# A helical minibinder against a 4Fe-4S ferredoxin-type protein

The surface covered by the binder combined a helical stretch, rich in aromatic and positively charged side chains, with the nearby N-terminus. It belonged to a 4Fe-4S ferredoxin-type domain-containing protein.

Target sequence: MPWLVGYPREMINWHPTIDPEKCVKCGMCMNCGRDVYDWTDEGPVVARPNQCIVGCNTCANLCMGEAISFPDKETIREIYKREKIWAKVKRQLEEEGKIKTRQGAEEKGGCCEGGCSS

The starting binder had three helices and 65 residues: SMRNYYRRKERRLARRMKRVIDRLLDLDDGDDDLIDEFFDLMEEMDDVARHIGAKEGARIFEEIL

Here is the predicted structure of the unmutated complex.
Amino acid sequence: MPWLVGYPREMINWHPTIDPEKCVKCGMCMNCGRDVYDWTDEGPVVARPNQCIVGCNTCANLCMGEAISFPDKETIREIYKREKIWAKVKRQLEEEGKIKTRQGAEEKGGCCEGGCSS
Amino acid sequence: SMRNYYRRKERRLARRMKRVIDRLLDLDDGDDDLIDEFFDLMEEMDDVARHIGAKEGARIFEEIL
Repeated sequence: MPWLVGYPREMINWHPTIDPEKCVKCGMCMNCGRDVYDWTDEGPVVARPNQCIVGCNTCANLCMGEAISFPDKETIREIYKREKIWAKVKRQLEEEGKIKTRQGAEEKGGCCEGGCSS
Repeated sequence: SMRNYYRRKERRLARRMKRVIDRLLDLDDGDDDLIDEFFDLMEEMDDVARHIGAKEGARIFEEIL
């Protein structure tokens, strides 16, 4: 998702929380494509919380014990607005050269990109 | 006919979501209304997925990217 690229992920508190009393050790959360979890003898552990995609709660939907929870999505909306996250994402993508800057034509111009278009 | 209704709604939501993402990427500053619209559309698409099946809803997100 474009809004997740290039943002300092650690500034957003979004990750799963596991209730060990509800966990039935089904292993469904280990299907996470972002490698958020480690598996231990005591069940899953949130080992890499910042790998979680902001707004993703698929592991909670798959959890057979309903042991996984996430913050309220309204909290995410407020963070996006207050911290100007989309502006920061766009700026980071421009710095990485993945999208065209409005101002970048003046110094370097992005010649291969901007000079070739009209 | 009810399934046709939700399939058409799905396509309308996908077009709106694409426009919202394109607008968010085009602006210099974030736009609170666009951010709210993005999250509102996610909730509407989730509701449609409950009526027509989760596989169809997931496919919409892949097409938007």

Every structure and binding outcome here was predicted by computer modelling, and none was measured. Each round made substitutions in the incumbent, the best design up to that point, and was compared with it.

## The target's loops and helical face

Round 1 combined E43D, A58H and F61M. Binder Glu43 had formed a salt bridge with target Arg77, Ala58 had no steady partner, and Phe61 had rested on target Met1. All told, the variant was predicted to bind far more strongly, and it became the incumbent.

Asp43 paired with both Lys73 and Arg77 of the target. His58 lay against target Cys32, Gly33, Arg34, Ile53 and Cys56, hydrogen-bonding to the Gly33 backbone, while Met61 met target Trp3. Binder Asp46 also gained a hydrogen bond to target Thr58. Reaching the target's loops plausibly helped, though no single substitution could be credited.

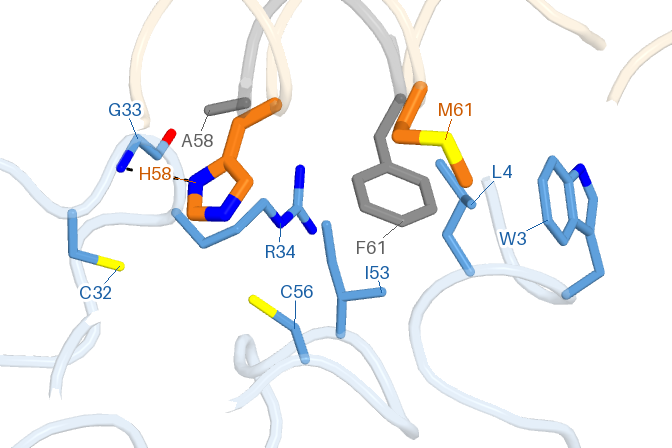
A58H and F61M near target Trp3, Gly33 and Ile53, with the old binder laid onto the new pose, old side chains gray, new ones orange and target residues blue. Here and below, any dashes link polar atoms that lie close in one sampled model; some don't hold up in repeat predictions, and the text doesn't count them.

Round 2 paired L25Q with D36P. Binder Leu25 had touched target Trp86, Lys90 and Leu93, and Asp36 had formed salt bridges with target Arg77 and Lys81. In the model, the pair rendered the binder far less sticky. No reliable bound arrangement emerged. Glutamine may have spoiled a hydrophobic contact, or proline, which lacks a backbone amide hydrogen, may have disrupted the second helix.

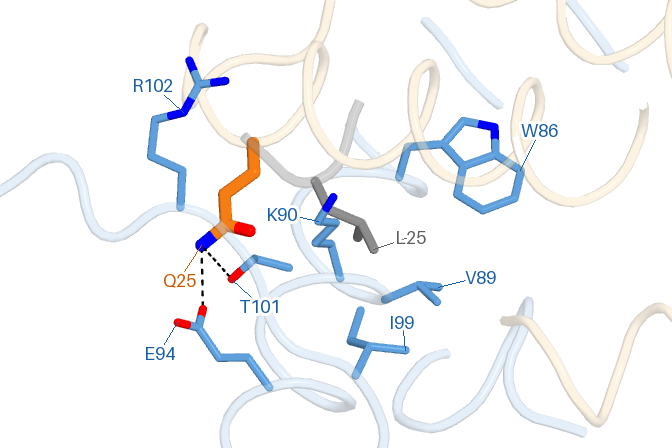
L25Q beside target Trp86, Val89 and Lys90.

Round 3 made R50V, replacing a binder arginine that had leaned on target Asn61. Judged against the incumbent, it conferred improved predicted binding and was carried forward. Val50 kept that contact and added target Leu62. Binder Asp46 now touched target Asn57, and binder Lys55 made a backbone-to-backbone hydrogen bond with target Asn31. A compact hydrophobic side chain probably suited the leucine and let the neighbouring positions settle.

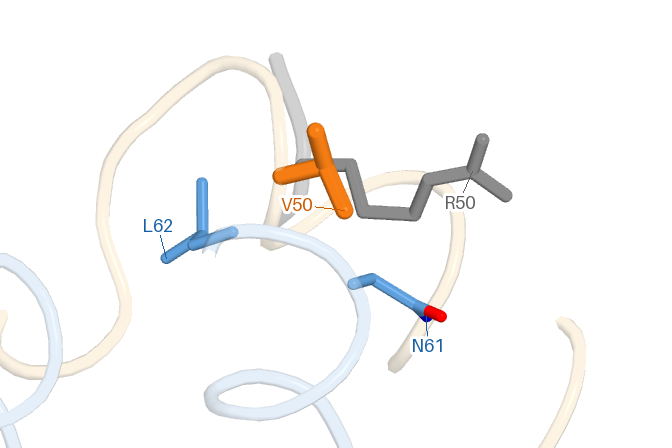
R50V beside target Asn61 and Leu62.

Round 4 tried A54Y, where the binder's alanine had sat against target Thr58. Predicted engagement of the target waned. Tyr54 reached target Asn31, Cys32, Thr58, Cys59 and Leu62, but binder Asp46 and Lys55 lost their hydrogen bonds to the backbones of target Asn57 and Asn31. The ring may have wedged the surfaces apart, so that touching more residues gave a poorer fit.

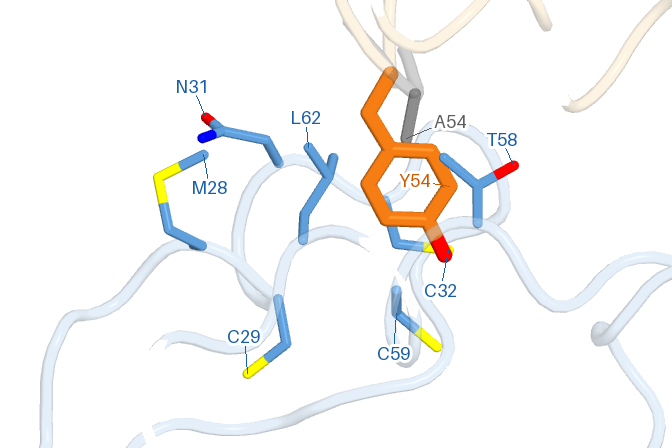
A54Y among target Asn31, Cys32, Thr58, Cys59 and Leu62.

Round 5 brought together D32E, D46L and A54H. Binder Asp32 had touched target Lys81, Asp46 had hydrogen-bonded to target Asn57, Thr58 and Asn61, and Ala54 had touched that same threonine. Relative to the incumbent, the variant was expected to bind far worse.

Glu32 kept the lysine contact, Leu46 met only target Cys56, and His54 covered the same residues as the earlier tyrosine. Binder Lys55 again lost its backbone bond. Leucine's side chain cannot hydrogen-bond, so a lost polar network and crowding were both plausible causes.

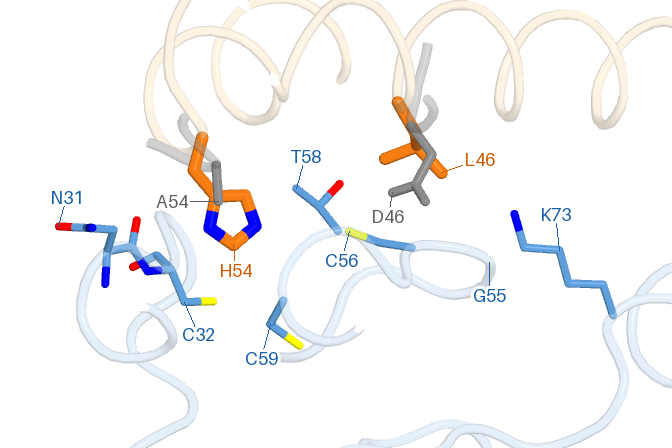
D46L and A54H near target Asn31, Cys56 and Thr58.

## The aromatic patch and its surroundings

Round 6 introduced D26Y, I35Y and K55N. Binder Asp26 had grazed target Lys90 and Arg102, Ile35 had rested on target Tyr80 and Lys81, and Lys55 had engaged target Asn31 and Gly33. All told, modelled binding was far weaker.

Tyr26 found target Ile99, and Tyr35 added a hydrogen bond to the backbone of target Trp86. However, Asn55 made only faint contacts, and binder Leu27 and Asp28 lost their bonds to target Lys90. The larger rings may have shifted the binder, although the three effects could not be separated.

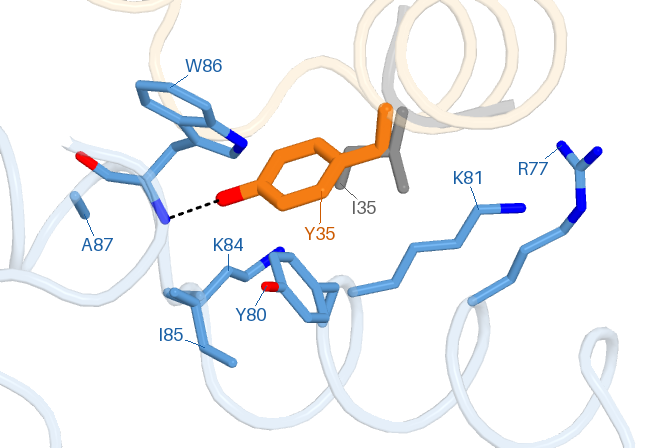
I35Y beside target Tyr80, Lys81 and Trp86.

Round 7 combined D32A, F38D and F39Y. Binder Asp32 had touched target Lys81, Phe38 had met target Val5 and Trp86, and Phe39 had lain across target Ile76, Arg77 and Tyr80. The substitutions were predicted to leave the binder far less sticky, and it could not be placed with confidence. Putting a charge into the hydrophobic contact at position 38 was a likely cause, but was not tested alone.

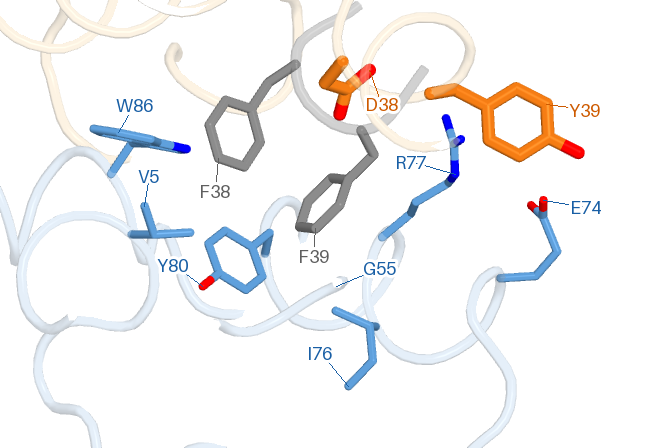
F38D and F39Y near target Val5, Tyr80 and Trp86, with the variant laid onto the earlier design's pose.

Round 8 made M42V, where the binder's methionine had touched target Gly55. Judged against the incumbent, it conferred diminished computed binding. Val42 still reached the glycine, and some contacts appeared along the third helix, but binder Ala54 left target Thr58. The contacts did not clearly explain the result; valine's shorter reach or lower helix preference might have mattered.

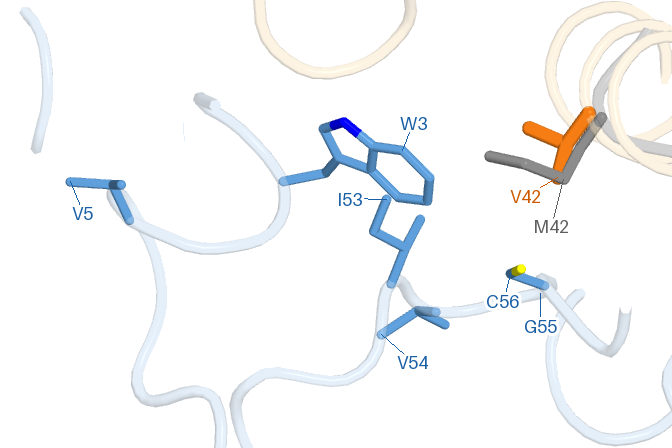
M42V near target Trp3, Val54 and Gly55.

## The edges of the interface

Round 9 tried L27Y, D29E and V50W. Binder Leu27 had made a backbone hydrogen bond to target Lys90, Asp29 had brushed target Lys84, and Val50 had fitted against target Asn61 and Leu62. Modelled engagement waned sharply.

Tyr27 scarcely reached the lysine, Glu29 had no steady partner, and Trp50 retained only target Leu62. Binder Asp46 and Lys55 each lost a bond to the target backbone, suggesting that tryptophan's bulk disturbed its neighbours.

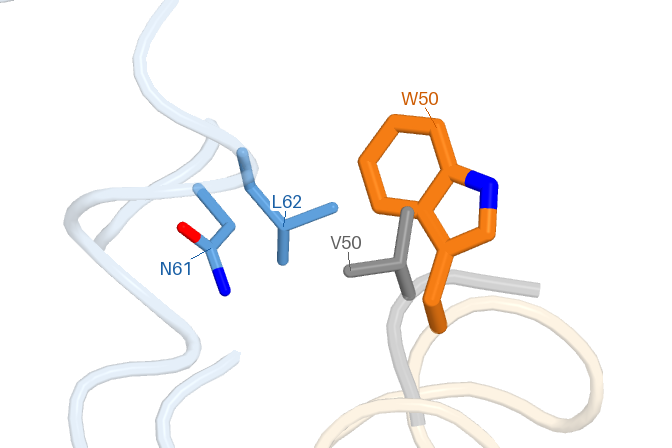
V50W next to target Asn61 and Leu62.

Round 10 grouped D36W, A49Y and K55S. Binder Asp36 had paired with target Arg77 and Lys81, Ala49 had just reached target Thr58, and Lys55 had contacted target Asn31 and Gly33. Relative to the incumbent, predicted binding was far worse. The model gave no trustworthy complex, so lost salt bridges and added bulk remained only candidate explanations.

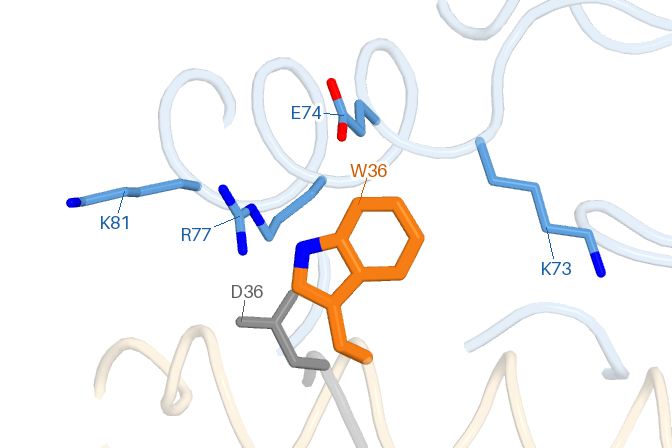
D36W near target Arg77 and Lys81.

Round 11 paired D32G with E62R. Binder Asp32 had touched target Lys81, and Glu62 had formed a salt bridge with target Arg34. All told, the variant was computed to bind more weakly. Gly32 hardly met the lysine, while Arg62 put a positive charge beside target Arg34, which also lost contact with binder His58. Repulsion was a reasonable explanation, although glycine could also have loosened the second helix.

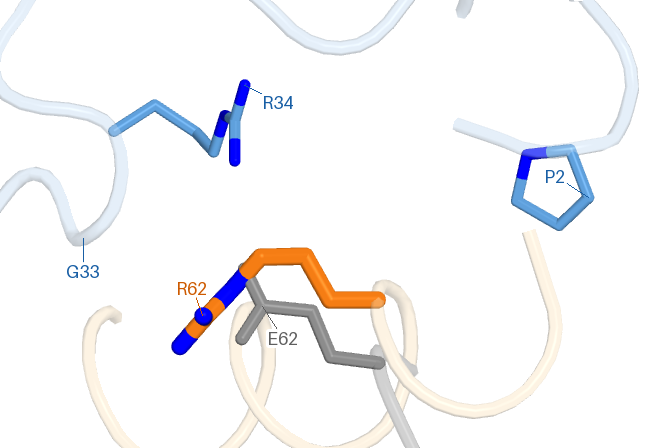
E62R near target Pro2, Gly33 and Arg34.

Round 12 tested V50W alone, replacing the binder valine that lay against target Asn61 and Leu62. It rendered the binder far less sticky in the prediction. Trp50 touched both residues, but binder Met42 separated from target Gly55, and Asp46 from target Asn57. The large ring apparently prevented close seating nearby, and could have been enough to account for round 9.

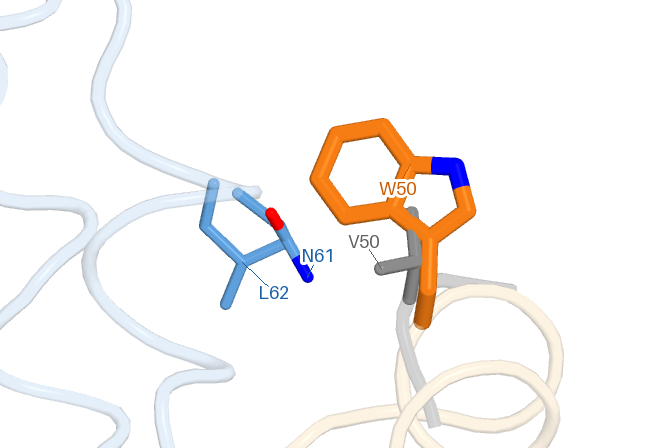
V50W with target Asn61 and Leu62.

Round 13 made L27E in a binder loop, where the leucine's backbone had hydrogen-bonded to target Lys90. Judged against the incumbent, it conferred essentially no change in predicted binding and was not kept. Glu27 only skimmed the lysine and formed no salt bridge. Neither the leucine nor its backbone bond seemed to contribute much.

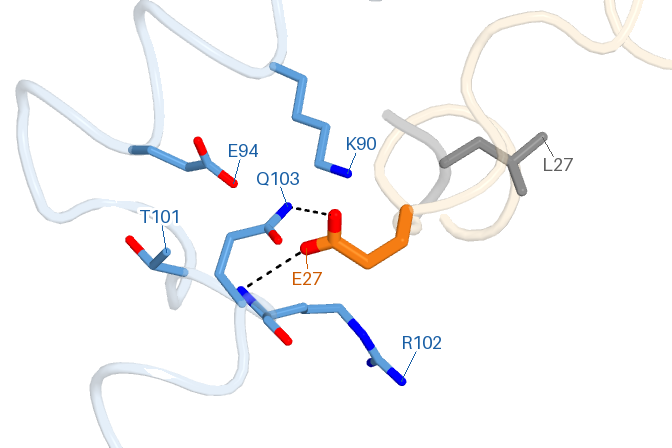
L27E near target Lys90 and Arg102.

## The target's tryptophans and polar patch

Round 14 combined I21H and E62D. Binder Ile21 had touched target Trp86, and Glu62 had paired with target Arg34. Predicted engagement intensified, and the variant became the incumbent.

His21 nestled against target Pro2, Trp3 and Trp86 and hydrogen-bonded to Trp86. Binder Ile35 and Phe39 also gained that tryptophan, and Leu25 reached target Val89. Asp62 was left only grazing target Arg34. A ring able both to pack and to hydrogen-bond offered a plausible explanation, but neither substitution was tested separately.

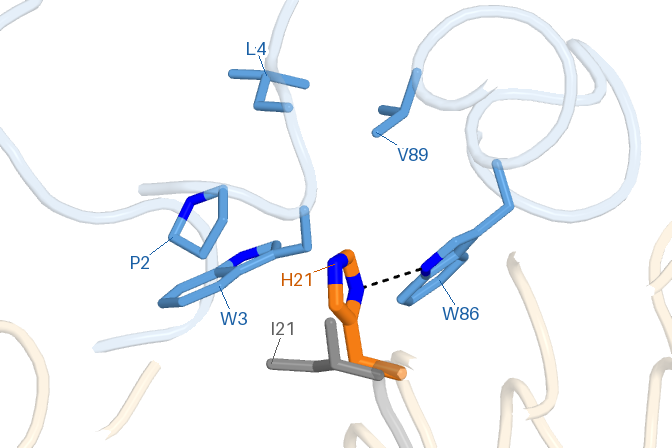
I21H among target Pro2, Trp3 and Trp86.

Round 15 tried D46N, where the binder's aspartate had hydrogen-bonded to target Asn57, Thr58 and Asn61. Relative to the incumbent, it was expected to bind about the same, so aspartate stayed. Asn46 bonded to target Asn57 and the Gly55 backbone, while binder His21 lost its bond to target Trp86. Taken with round 5, this suggested that hydrogen bonding mattered more than charge at position 46.

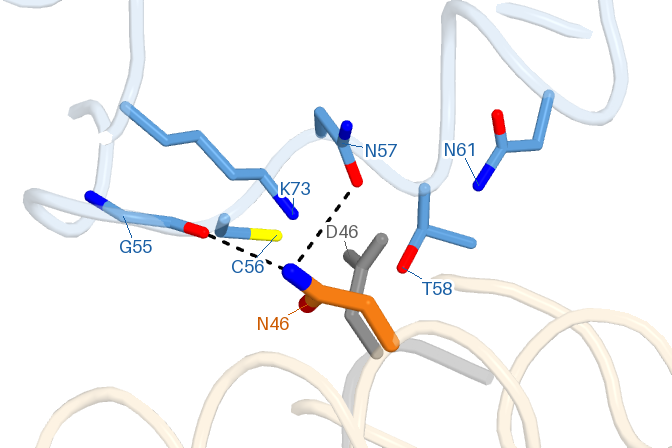
D46N near target Gly55, Asn57, Thr58 and Asn61.

Round 16 introduced F38L, M42H and D62W. Binder Phe38 had contacted target Trp3 and Trp86, Met42 had met target Trp3 and Gly55, and Asp62 had brushed target Arg34. All told, predicted binding was far weaker, with no dependable structure to inspect. Changing two neighbours of target Trp3 together may have undone the hydrophobic centre, though D62W could have contributed.

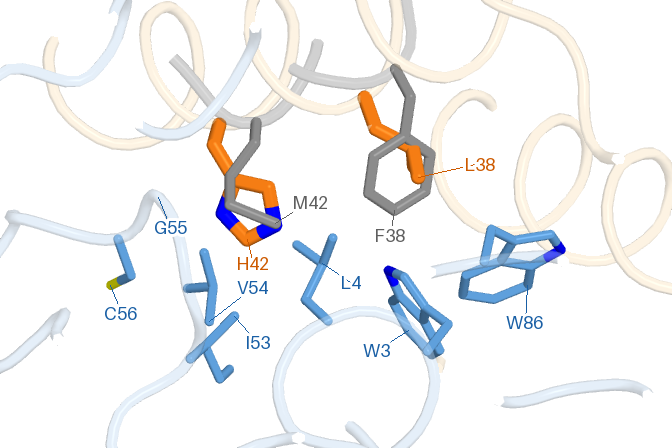
F38L and M42H near target Trp3, Gly55 and Trp86.

Round 17 made G53L in the turn before the binder's third helix, where glycine had lightly touched target Asn31. The substitution left the modelled binder far less sticky. Leu53 pressed on target Asn31 and Leu62, but binder Leu25 and Asp46 lost hydrogen bonds to target Lys90 and Asn57, respectively. The turn probably needed glycine's small size or backbone freedom.

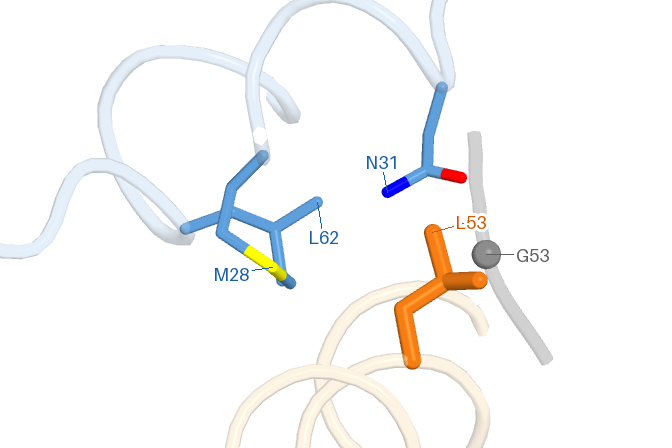
G53L near target Met28, Asn31 and Leu62.

## The whole interface

The best design came from round 14. It carried I21H, E43D, R50V, A58H, F61M and E62D, and was predicted to bind far better than the start, in a confidently modelled complex.

Its sequence: SMRNYYRRKERRLARRMKRVHDRLLDLDDGDDDLIDEFFDLMDEMDDVAVHIGAKEGHRIMDEIL

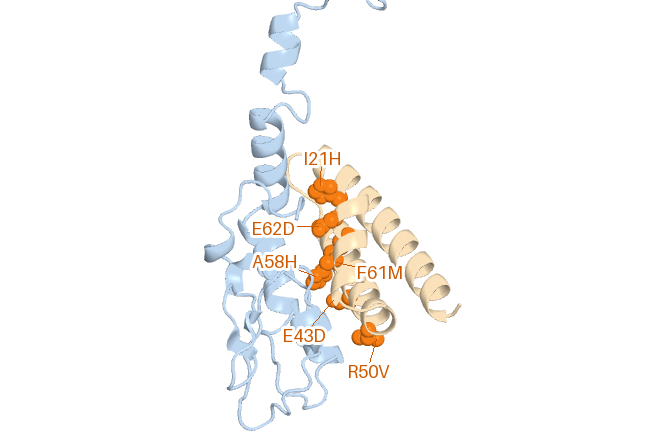
The whole final complex, with the target pale blue, the binder pale orange and side chains that differ from the start as orange spheres.

The predictions favored a hydrophobic centre, with binder Leu24, Leu25, Ile35, Phe38, Phe39, Met42 and Met61 covering the region around target Trp3, Tyr80 and Trp86. The preferred designs also held histidines that both packed and hydrogen-bonded: His21 at target Trp86 and His58 at target Gly33. Acidic side chains at binder positions 28, 36, 40 and 43 complemented the target's Lys73, Arg77, Lys81 and Lys90.

Near target Asn57, Thr58 and Leu62, the models favored a close fit, with aspartate or asparagine at binder position 46, compact valine at 50, glycine at 53 and alanine at 54. They disfavored bulk at 50, 53 and 54, even when it added contacts, and valine at 42. On the weaker evidence of combined substitutions, they also argued against charge in the hydrophobic centre, proline in the second helix and a positive side chain facing target Arg34.